Design review of an antibody Fv against a bacterial GntR-type helix-turn-helix domain

The starting design is an antibody Fv that sits across a mostly helical face of its target, a bacterial HTH GntR-type domain-containing protein. All structures and binding outcomes here are computed, and none comes from an experiment.

Target: MSYPPLRQQRLADVITERLEAMMLEGSLKPGQRLPPERELAERFGVSRPSLREAIQKLAARGLLTSRQGAAPL

Starting design: VH: QVQLVQSGAEVKKPGASVKVSCRASGYTFLARPISWVRQAPGQGLEWMGWIGPYKGRTDYSQKLQGRVTMTTDTSTNTVYMELRTLQSDDTAVYYCARWNPYMPLGDDSYSMDVWGQGTTVTVSS VL: DVVMTQSPLSLPVTLGQPASISCRSSQSPGDEFGKSFLNWFQQGPGQSPRRLIYKVSNRASGVPDRFSGSGSGTDFTLKISRVEAEDVGVYYCMQENLLSATFGGGTKVEIK

Modelled complex:
Amino acid sequence: MSYPPLRQQRLADVITERLEAMMLEGSLKPGQRLPPERELAERFGVSRPSLREAIQKLAARGLLTSRQGAAPL
Amino acid sequence: QVQLVQSGAEVKKPGASVKVSCRASGYTFLARPISWVRQAPGQGLEWMGWIGPYKGRTDYSQKLQGRVTMTTDTSTNTVYMELRTLQSDDTAVYYCARWNPYMPLGDDSYSMDVWGQGTTVTVSS
Amino acid sequence: DVVMTQSPLSLPVTLGQPASISCRSSQSPGDEFGKSFLNWFQQGPGQSPRRLIYKVSNRASGVPDRFSGSGSGTDFTLKISRVEAEDVGVYYCMQENLLSATFGGGTKVEIK
């Protein structure tokens, strides 16, 4: 069963905000690698497309570098 | 030490509104959502919704959608829960709790690991 | 919406004896995009709730090892191996995901 695009966008936005909040807190440090996409999606309890959208939004803003790391804070 | 301190008891008439505050200390306020939970006398816990102080994102229980508004004041590390159009069955103790069900990169979940002391709201004519 | 059903609603126990509380989620395996986590809380008389168990089986900091959680799918259990006087109160399960949470109806544990 597929979910409506609006729910996927909401989940992606929440994930984005949670990752940004972790950067503010310092629990996600500059250069720290994120877990692989499948593992991270399982840890958030969300679909991989929702997670991928969040990662792409953060990367587009320069908050994550290519592939596996967080941008420097 | 992490603390959530709530505003004092309130008595309201039907049709009025109530606004309960929850002031956070001892952790990075912007980093963690706050959830609100209420408990009518002799009843169980009822989840009301959450607010993320970083961007002010909210999500409310379907039952309360349209009557509840949650806001923050980041200058005082305080969240507010306002419930409008009060009825007698809104009489309850209202709790705030730190809520973050997922910590994918660090320690385990902090979901409702710290609770406020509760605020009694009585709705009577 | 998710409905969480606890049983029993009231559980009188003798001090030193075990107690077992059941929690069942109405959520079927049709939610392929999200995981839900199951937590347990204890609320003593006149007190705020306190977290006992998170993610089904992990004890929160400071929780005695006489408390244990288990379960999978839609069926979950909280066990107290030997009930002590301070264990009286109401126990709640809570299922949560990234967007929302739902409490069970509660189980009152009391010493008989």

Numbering is sequential along each chain. Binder residues are marked VH or VL, and unmarked residues belong to the target. VH CDR-H1 and CDR-H2 follow the helix running from R10 to E25, where VH R32, VH R57 and VH D59 form salt bridges. CDR-H3 reaches a hydrophobic patch around M22, L28 and F44, and VL CDR-L3 covers L11 and V14. Each variant is compared with the parent sequence, the best design at that point.

Variant 1. The edits are VH T58Y, VL F37M and VL L99T. VH T58 has no steady contact, VL F37 grazes R43, and VL L99 rests on L11. If the binder takes on all three, its engagement will likely be impaired. The variant cannot be placed confidently on the target, and no single edit can be blamed.

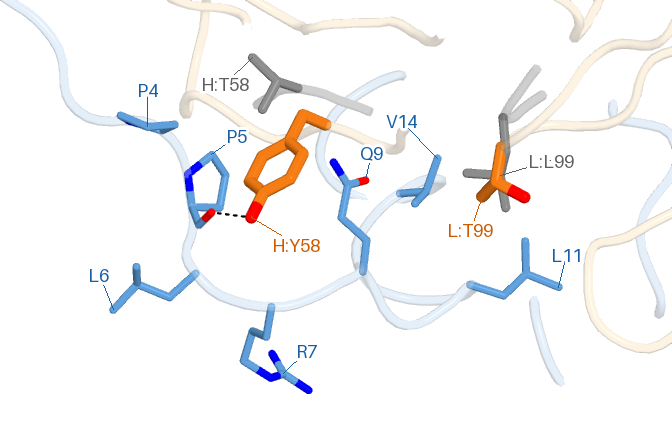
VL L99T and VH T58Y near R7, L11 and V14, with old side chains gray, new ones orange and target residues blue. The close-ups each come from a single predicted structure, whose polar contacts are dashed; some don't hold up in repeat predictions, and the text doesn't count them.

Variant 2. VL K35P replaces a lysine lying against E42. This binder is predicted to bind more weakly than the parent sequence. Its pose is uncertain, but proline removes a charge suited to E42 and may distort CDR-L1.

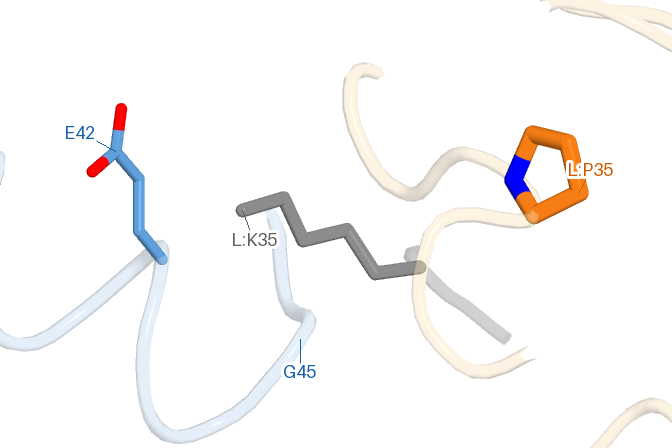
VL K35P with E42 and G45.

Variant 3. VH R57 forms salt bridges with D13 and E17, while lying near the like charge of R10. VH R57Y sends predicted binding far down. No reliable pose emerges, though a neutral ring plausibly serves this acidic spot poorly.

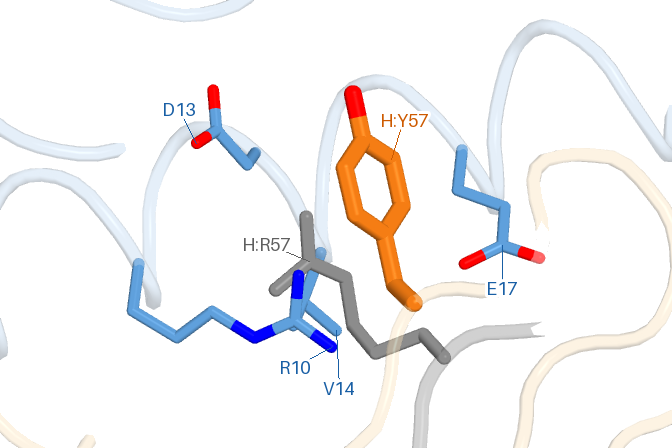
VH R57Y with R10, D13, V14 and E17.

Variant 4. VH G52 makes no steady contact. After VH G52F, the predicted affinity is much higher. The ring lies on E17, R18 and A21, probably filling space that glycine leaves empty above the helix. VH Y54 gains contact with E17 and A21, and VH L30 with L24, although VH P104 leaves L40. This becomes the parent sequence.

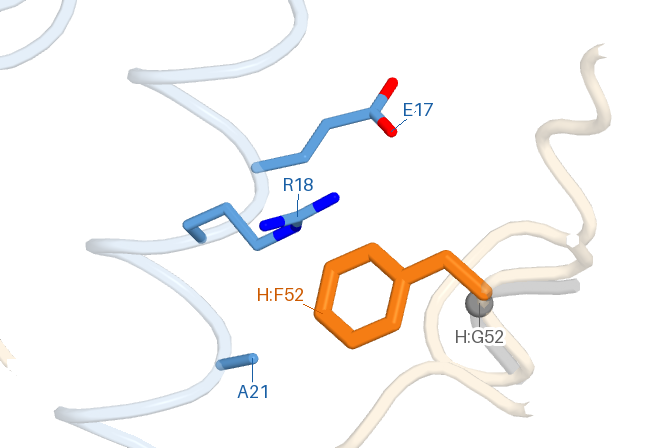
VH G52F with E17, R18 and A21.

Variant 5. VH L105 sits among M22, L28, L34 and P35. With VH L105Y, engagement will likely be preserved. Tyrosine gives up M22 but reaches Q32 and hydrogen-bonds to the R33 backbone, apparently an even trade. The parent sequence keeps leucine.

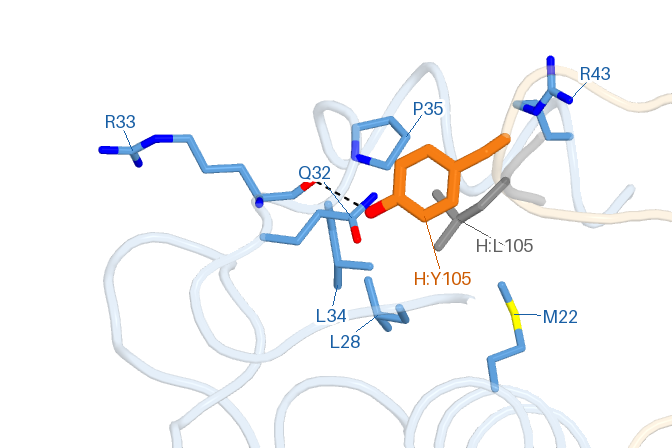
VH L105Y with M22, L28, Q32, R33, L34 and P35.

Variant 6. This variant combines VH R57Y, VH D59N and VL G34L. In the current parent sequence, VH R57 pairs with E17, VH D59 has no steady partner, and VL G34 skims G45 and S47. The binder is expected to bind more weakly. VL L34 reaches L11 and VH N59 stays unengaged, while VH Y57 touches E17 without a salt bridge. Variant 3 makes that lost charge the likeliest cause.

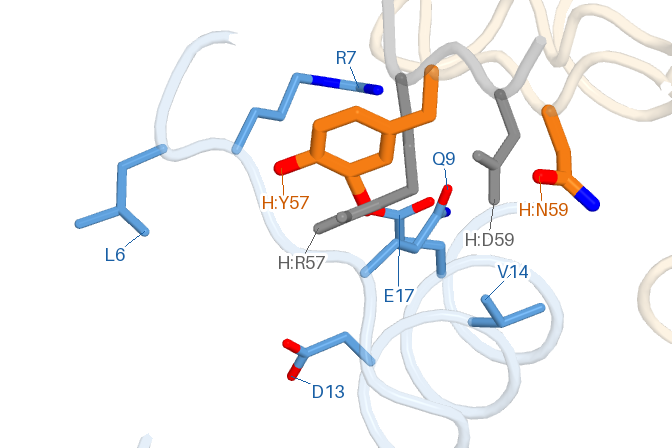
VH R57Y and VH D59N near D13, V14 and E17.

Variant 7. The edits are VH Y102G, VL F33Y and VL G34D. VH Y102 lies against R43 and F44, VL F33 shares a backbone hydrogen bond with S47, and VL G34 brushes G45 and S47. Predicted binding goes up. VL D34 forms a salt bridge with R7, while VH G102 and VL Y33 make only glancing contact. VH N100 and the VH P101 backbone gain hydrogen bonds to R18, perhaps because CDR-H3 can settle closer. The credit cannot be divided here, and all three edits carry forward.

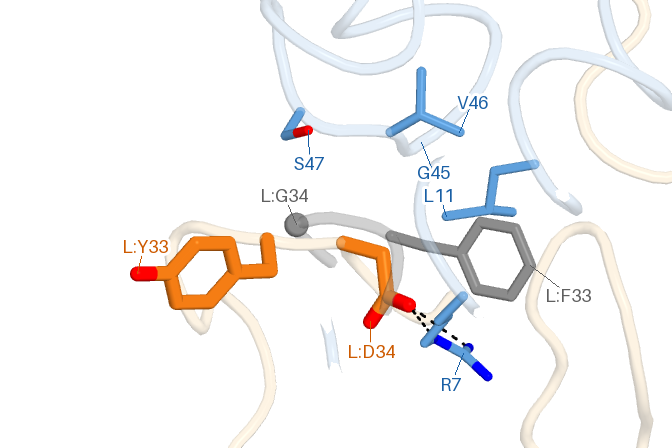
VL F33Y and VL G34D with R7, L11, G45 and S47, the old binder overlaid on the new pose.

Variant 8. VL Y33 only brushes S47. After VL Y33L, the modelled affinity is about the same. Leucine lies against R7, and VL F37 picks up F44, without evident benefit. A ring seems optional here, though the parent sequence keeps it.

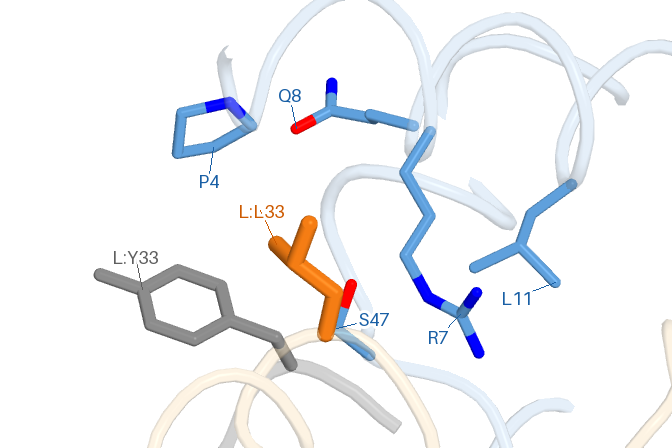
VL Y33L with R7, L11 and S47.

Variant 9. This variant carries VH P33F, VH G102E and VL L99N. VH P33 has no steady contact, VH G102 skims R18, R43 and F44, and VL L99 covers R7, R10 and L11. Engagement will likely be severely impaired. VH F33 reaches V14 and R18, but VH E102 and VL N99 hardly engage, and VH N100 loses its hydrogen bond to R18. Crowding around R18 is one possible explanation, though no edit is isolated.

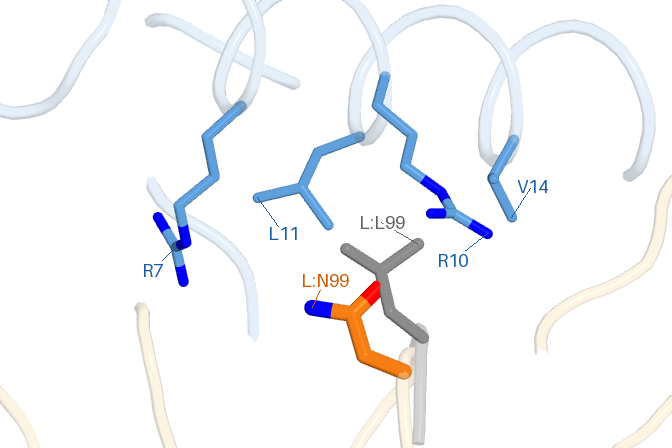
VL L99N with R7, R10, L11 and V14.

Variant 10. VH D59L removes an aspartate that now forms a salt bridge with R10. The binder is predicted to bind about as strongly as the parent sequence, which stays. Leucine still lies against R10, and the VH M103 backbone gains a hydrogen bond to R43. The charge pair appears dispensable.

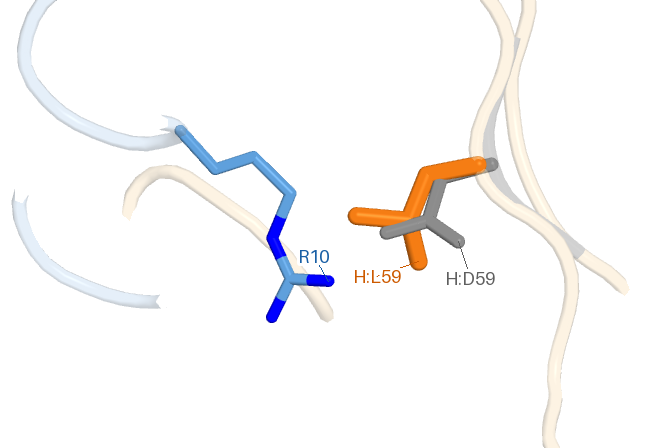
VH D59L with R10.

Variant 11. VH P104 nestles against M22, L40 and F44, and its backbone hydrogen-bonds to R43. VH P104F takes predicted binding down. Phenylalanine keeps those contacts and extends to L19 and P35, but VH L30 leaves L24 and VL L98 leaves V14. The larger ring may shift the whole Fv, or the loop may need proline's rigidity.

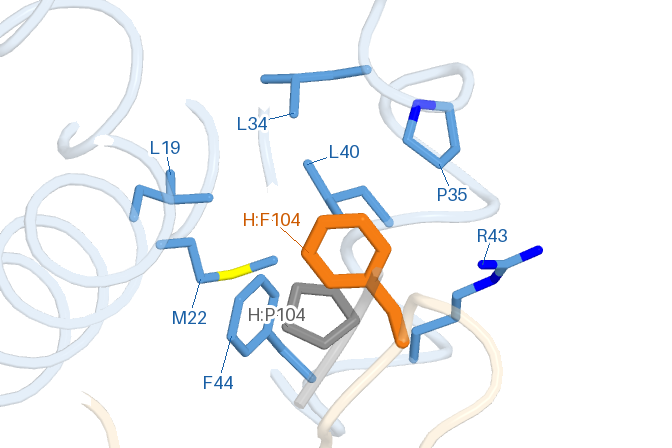
VH P104F with L19, M22, P35, L40, R43 and F44.

Variant 12. VH T58 hydrogen-bonds to R10 through its backbone. After VH T58S, the computed affinity is essentially unchanged. Serine only grazes R10, suggesting that this bond contributes little. The edit is not kept.

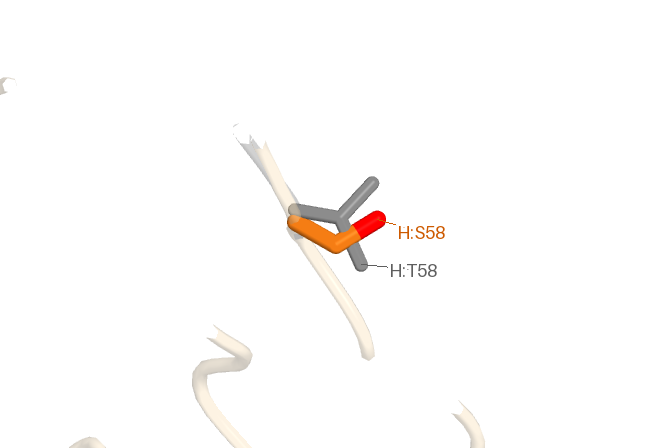
VH T58S, with no target residue near enough to draw.

Variant 13. The edits are VH L30M, VH T58F and VL L99E. VH L30 touches L24, the VH T58 backbone bonds to R10, and VL L99 covers R7, R10 and L11. Engagement will likely be preserved. VH M30 merely skims A21, VH F58 retains the backbone bond, and VL E99 keeps L11 while forming a salt bridge with R7. Gains and losses may cancel, and the parent sequence stays.

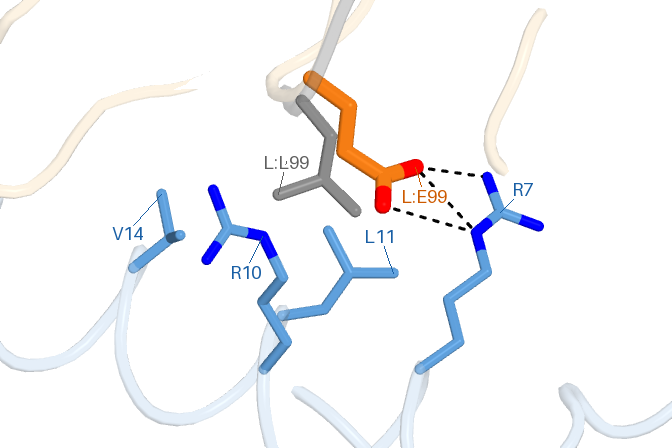
VL L99E with R7, R10, L11 and V14.

Variant 14. VH Y54K replaces a tyrosine that spans E17, E20, A21 and L24 and hydrogen-bonds to E20. This binder is expected to bind far more weakly. Lysine scarcely reaches E20, and neighbouring VH K55 loses its salt bridge there. Despite the nearby acids, a positive charge seems no substitute for a broad ring on the helix.

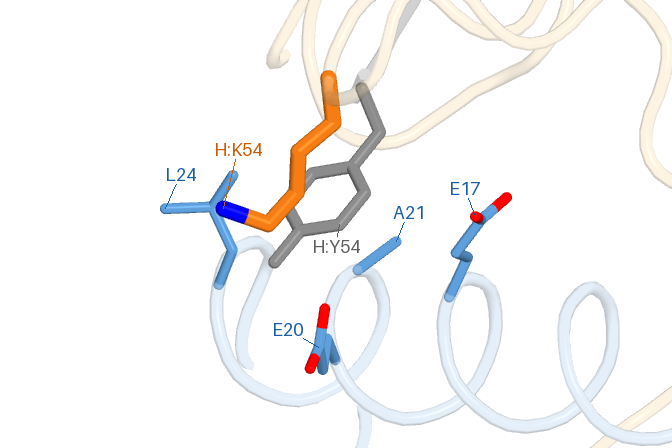
VH Y54K with E17, E20, A21 and L24.

Variant 15. VL D34G restores the original glycine in place of the aspartate paired with R7. Predicted binding is flat, so the parent sequence keeps aspartate. Glycine just skims G45, V46 and S47. The salt bridge is therefore unlikely to explain variant 7. With variant 8, this points toward VH Y102G, although that edit is never tested alone.

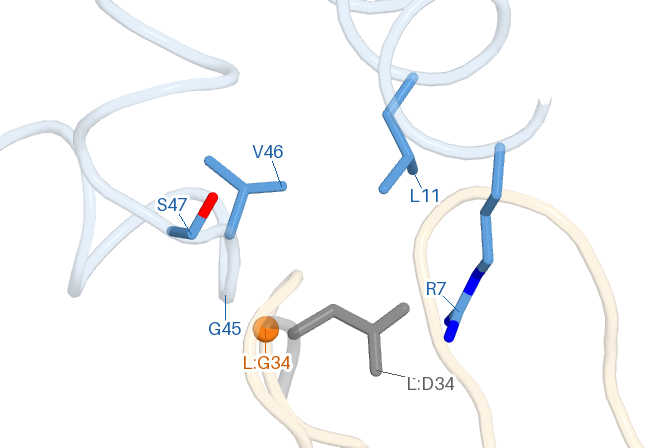
VL D34G with R7, G45, V46 and S47.

Variant 16. This variant combines VH R32G, VH F52H and VL N97S. VH R32 pairs with E25, VH F52 covers E17, R18 and A21, and VL N97 grazes R7. After these edits, the predicted affinity is much lower. VH G32 and VL S97 have no steady contacts, VH H52 retains only R18, and VH N100 loses its bond to R18. Reduced coverage of the helix would fit variant 4, but the lost E25 salt bridge may also matter.

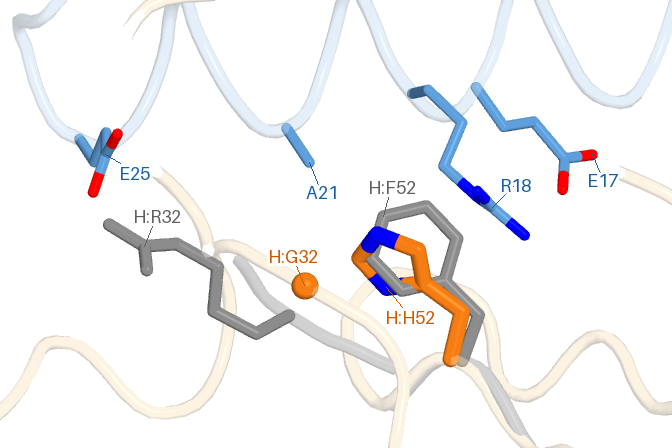
VH F52H and VH R32G with E17, R18, A21 and E25.

Variant 17. The VH P101 backbone hydrogen-bonds to R18. If the binder takes on VH P101K, its engagement will likely be impaired. Both that bond and the one from VH N100 disappear, and VL L98 leaves F44. Proline probably holds the loop in shape, and lysine also brings a like charge toward R18.

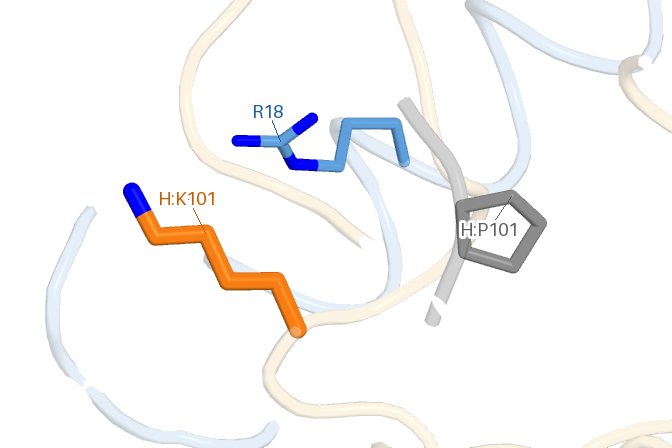
VH P101K with R18, the old binder overlaid on the new pose.

Variant 18. The edits are VH R57K, VH D59E and VH G102A. VH R57 pairs with E17, VH D59 pairs with R10, and VH G102 skims R18, R43 and F44. The binder is predicted to match the parent sequence, which stays. Both salt bridges survive, and alanine touches F44, although the VH P101 bond to R18 is lost. Keeping the same charges and a small residue probably explains the tolerance.

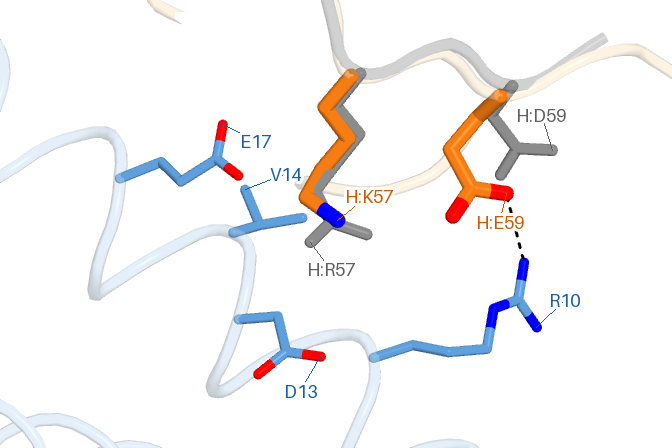
VH R57K and VH D59E with R10, D13, V14 and E17.

The best design is variant 7, carrying VH G52F, VH Y102G, VL F33Y and VL G34D. It has a confidently modelled interface and is predicted to bind far better than the start.

Final design: VH: QVQLVQSGAEVKKPGASVKVSCRASGYTFLARPISWVRQAPGQGLEWMGWIFPYKGRTDYSQKLQGRVTMTTDTSTNTVYMELRTLQSDDTAVYYCARWNPGMPLGDDSYSMDVWGQGTTVTVSS VL: DVVMTQSPLSLPVTLGQPASISCRSSQSPGDEYDKSFLNWFQQGPGQSPRRLIYKVSNRASGVPDRFSGSGSGTDFTLKISRVEAEDVGVYYCMQENLLSATFGGGTKVEIK

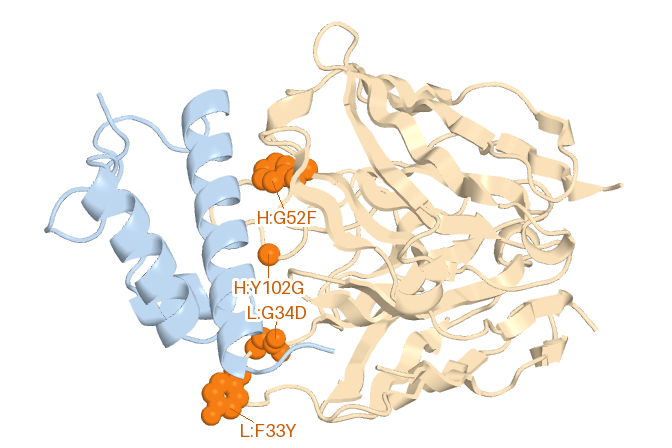
The final complex, with the target pale blue, the binder pale orange and side chains that differ from the start as orange spheres.

The predictions favor broad aromatic coverage of the target helix from E17 to L24, supplied by VH F52 and VH Y54, with a positive side chain at VH 57 facing E17. They favor a CDR-H3 that keeps VH P101 and VH P104, hydrogen-bonds to R18 and probably has a small residue at VH 102. Leucine or tyrosine at VH 105 suits the patch around L28 and P35. The best design also retains VH R32 against E25 and VL L98 over L11, V14 and F44, though neither is tested alone.

The salt bridges from VH 59 to R10 and from VL 34 to R7 each appear optional. The predictions argue against tyrosine at VH 57, lysine at VH 54 or VH 101, phenylalanine at VH 104 and, with an uncertain pose, proline at VL 35.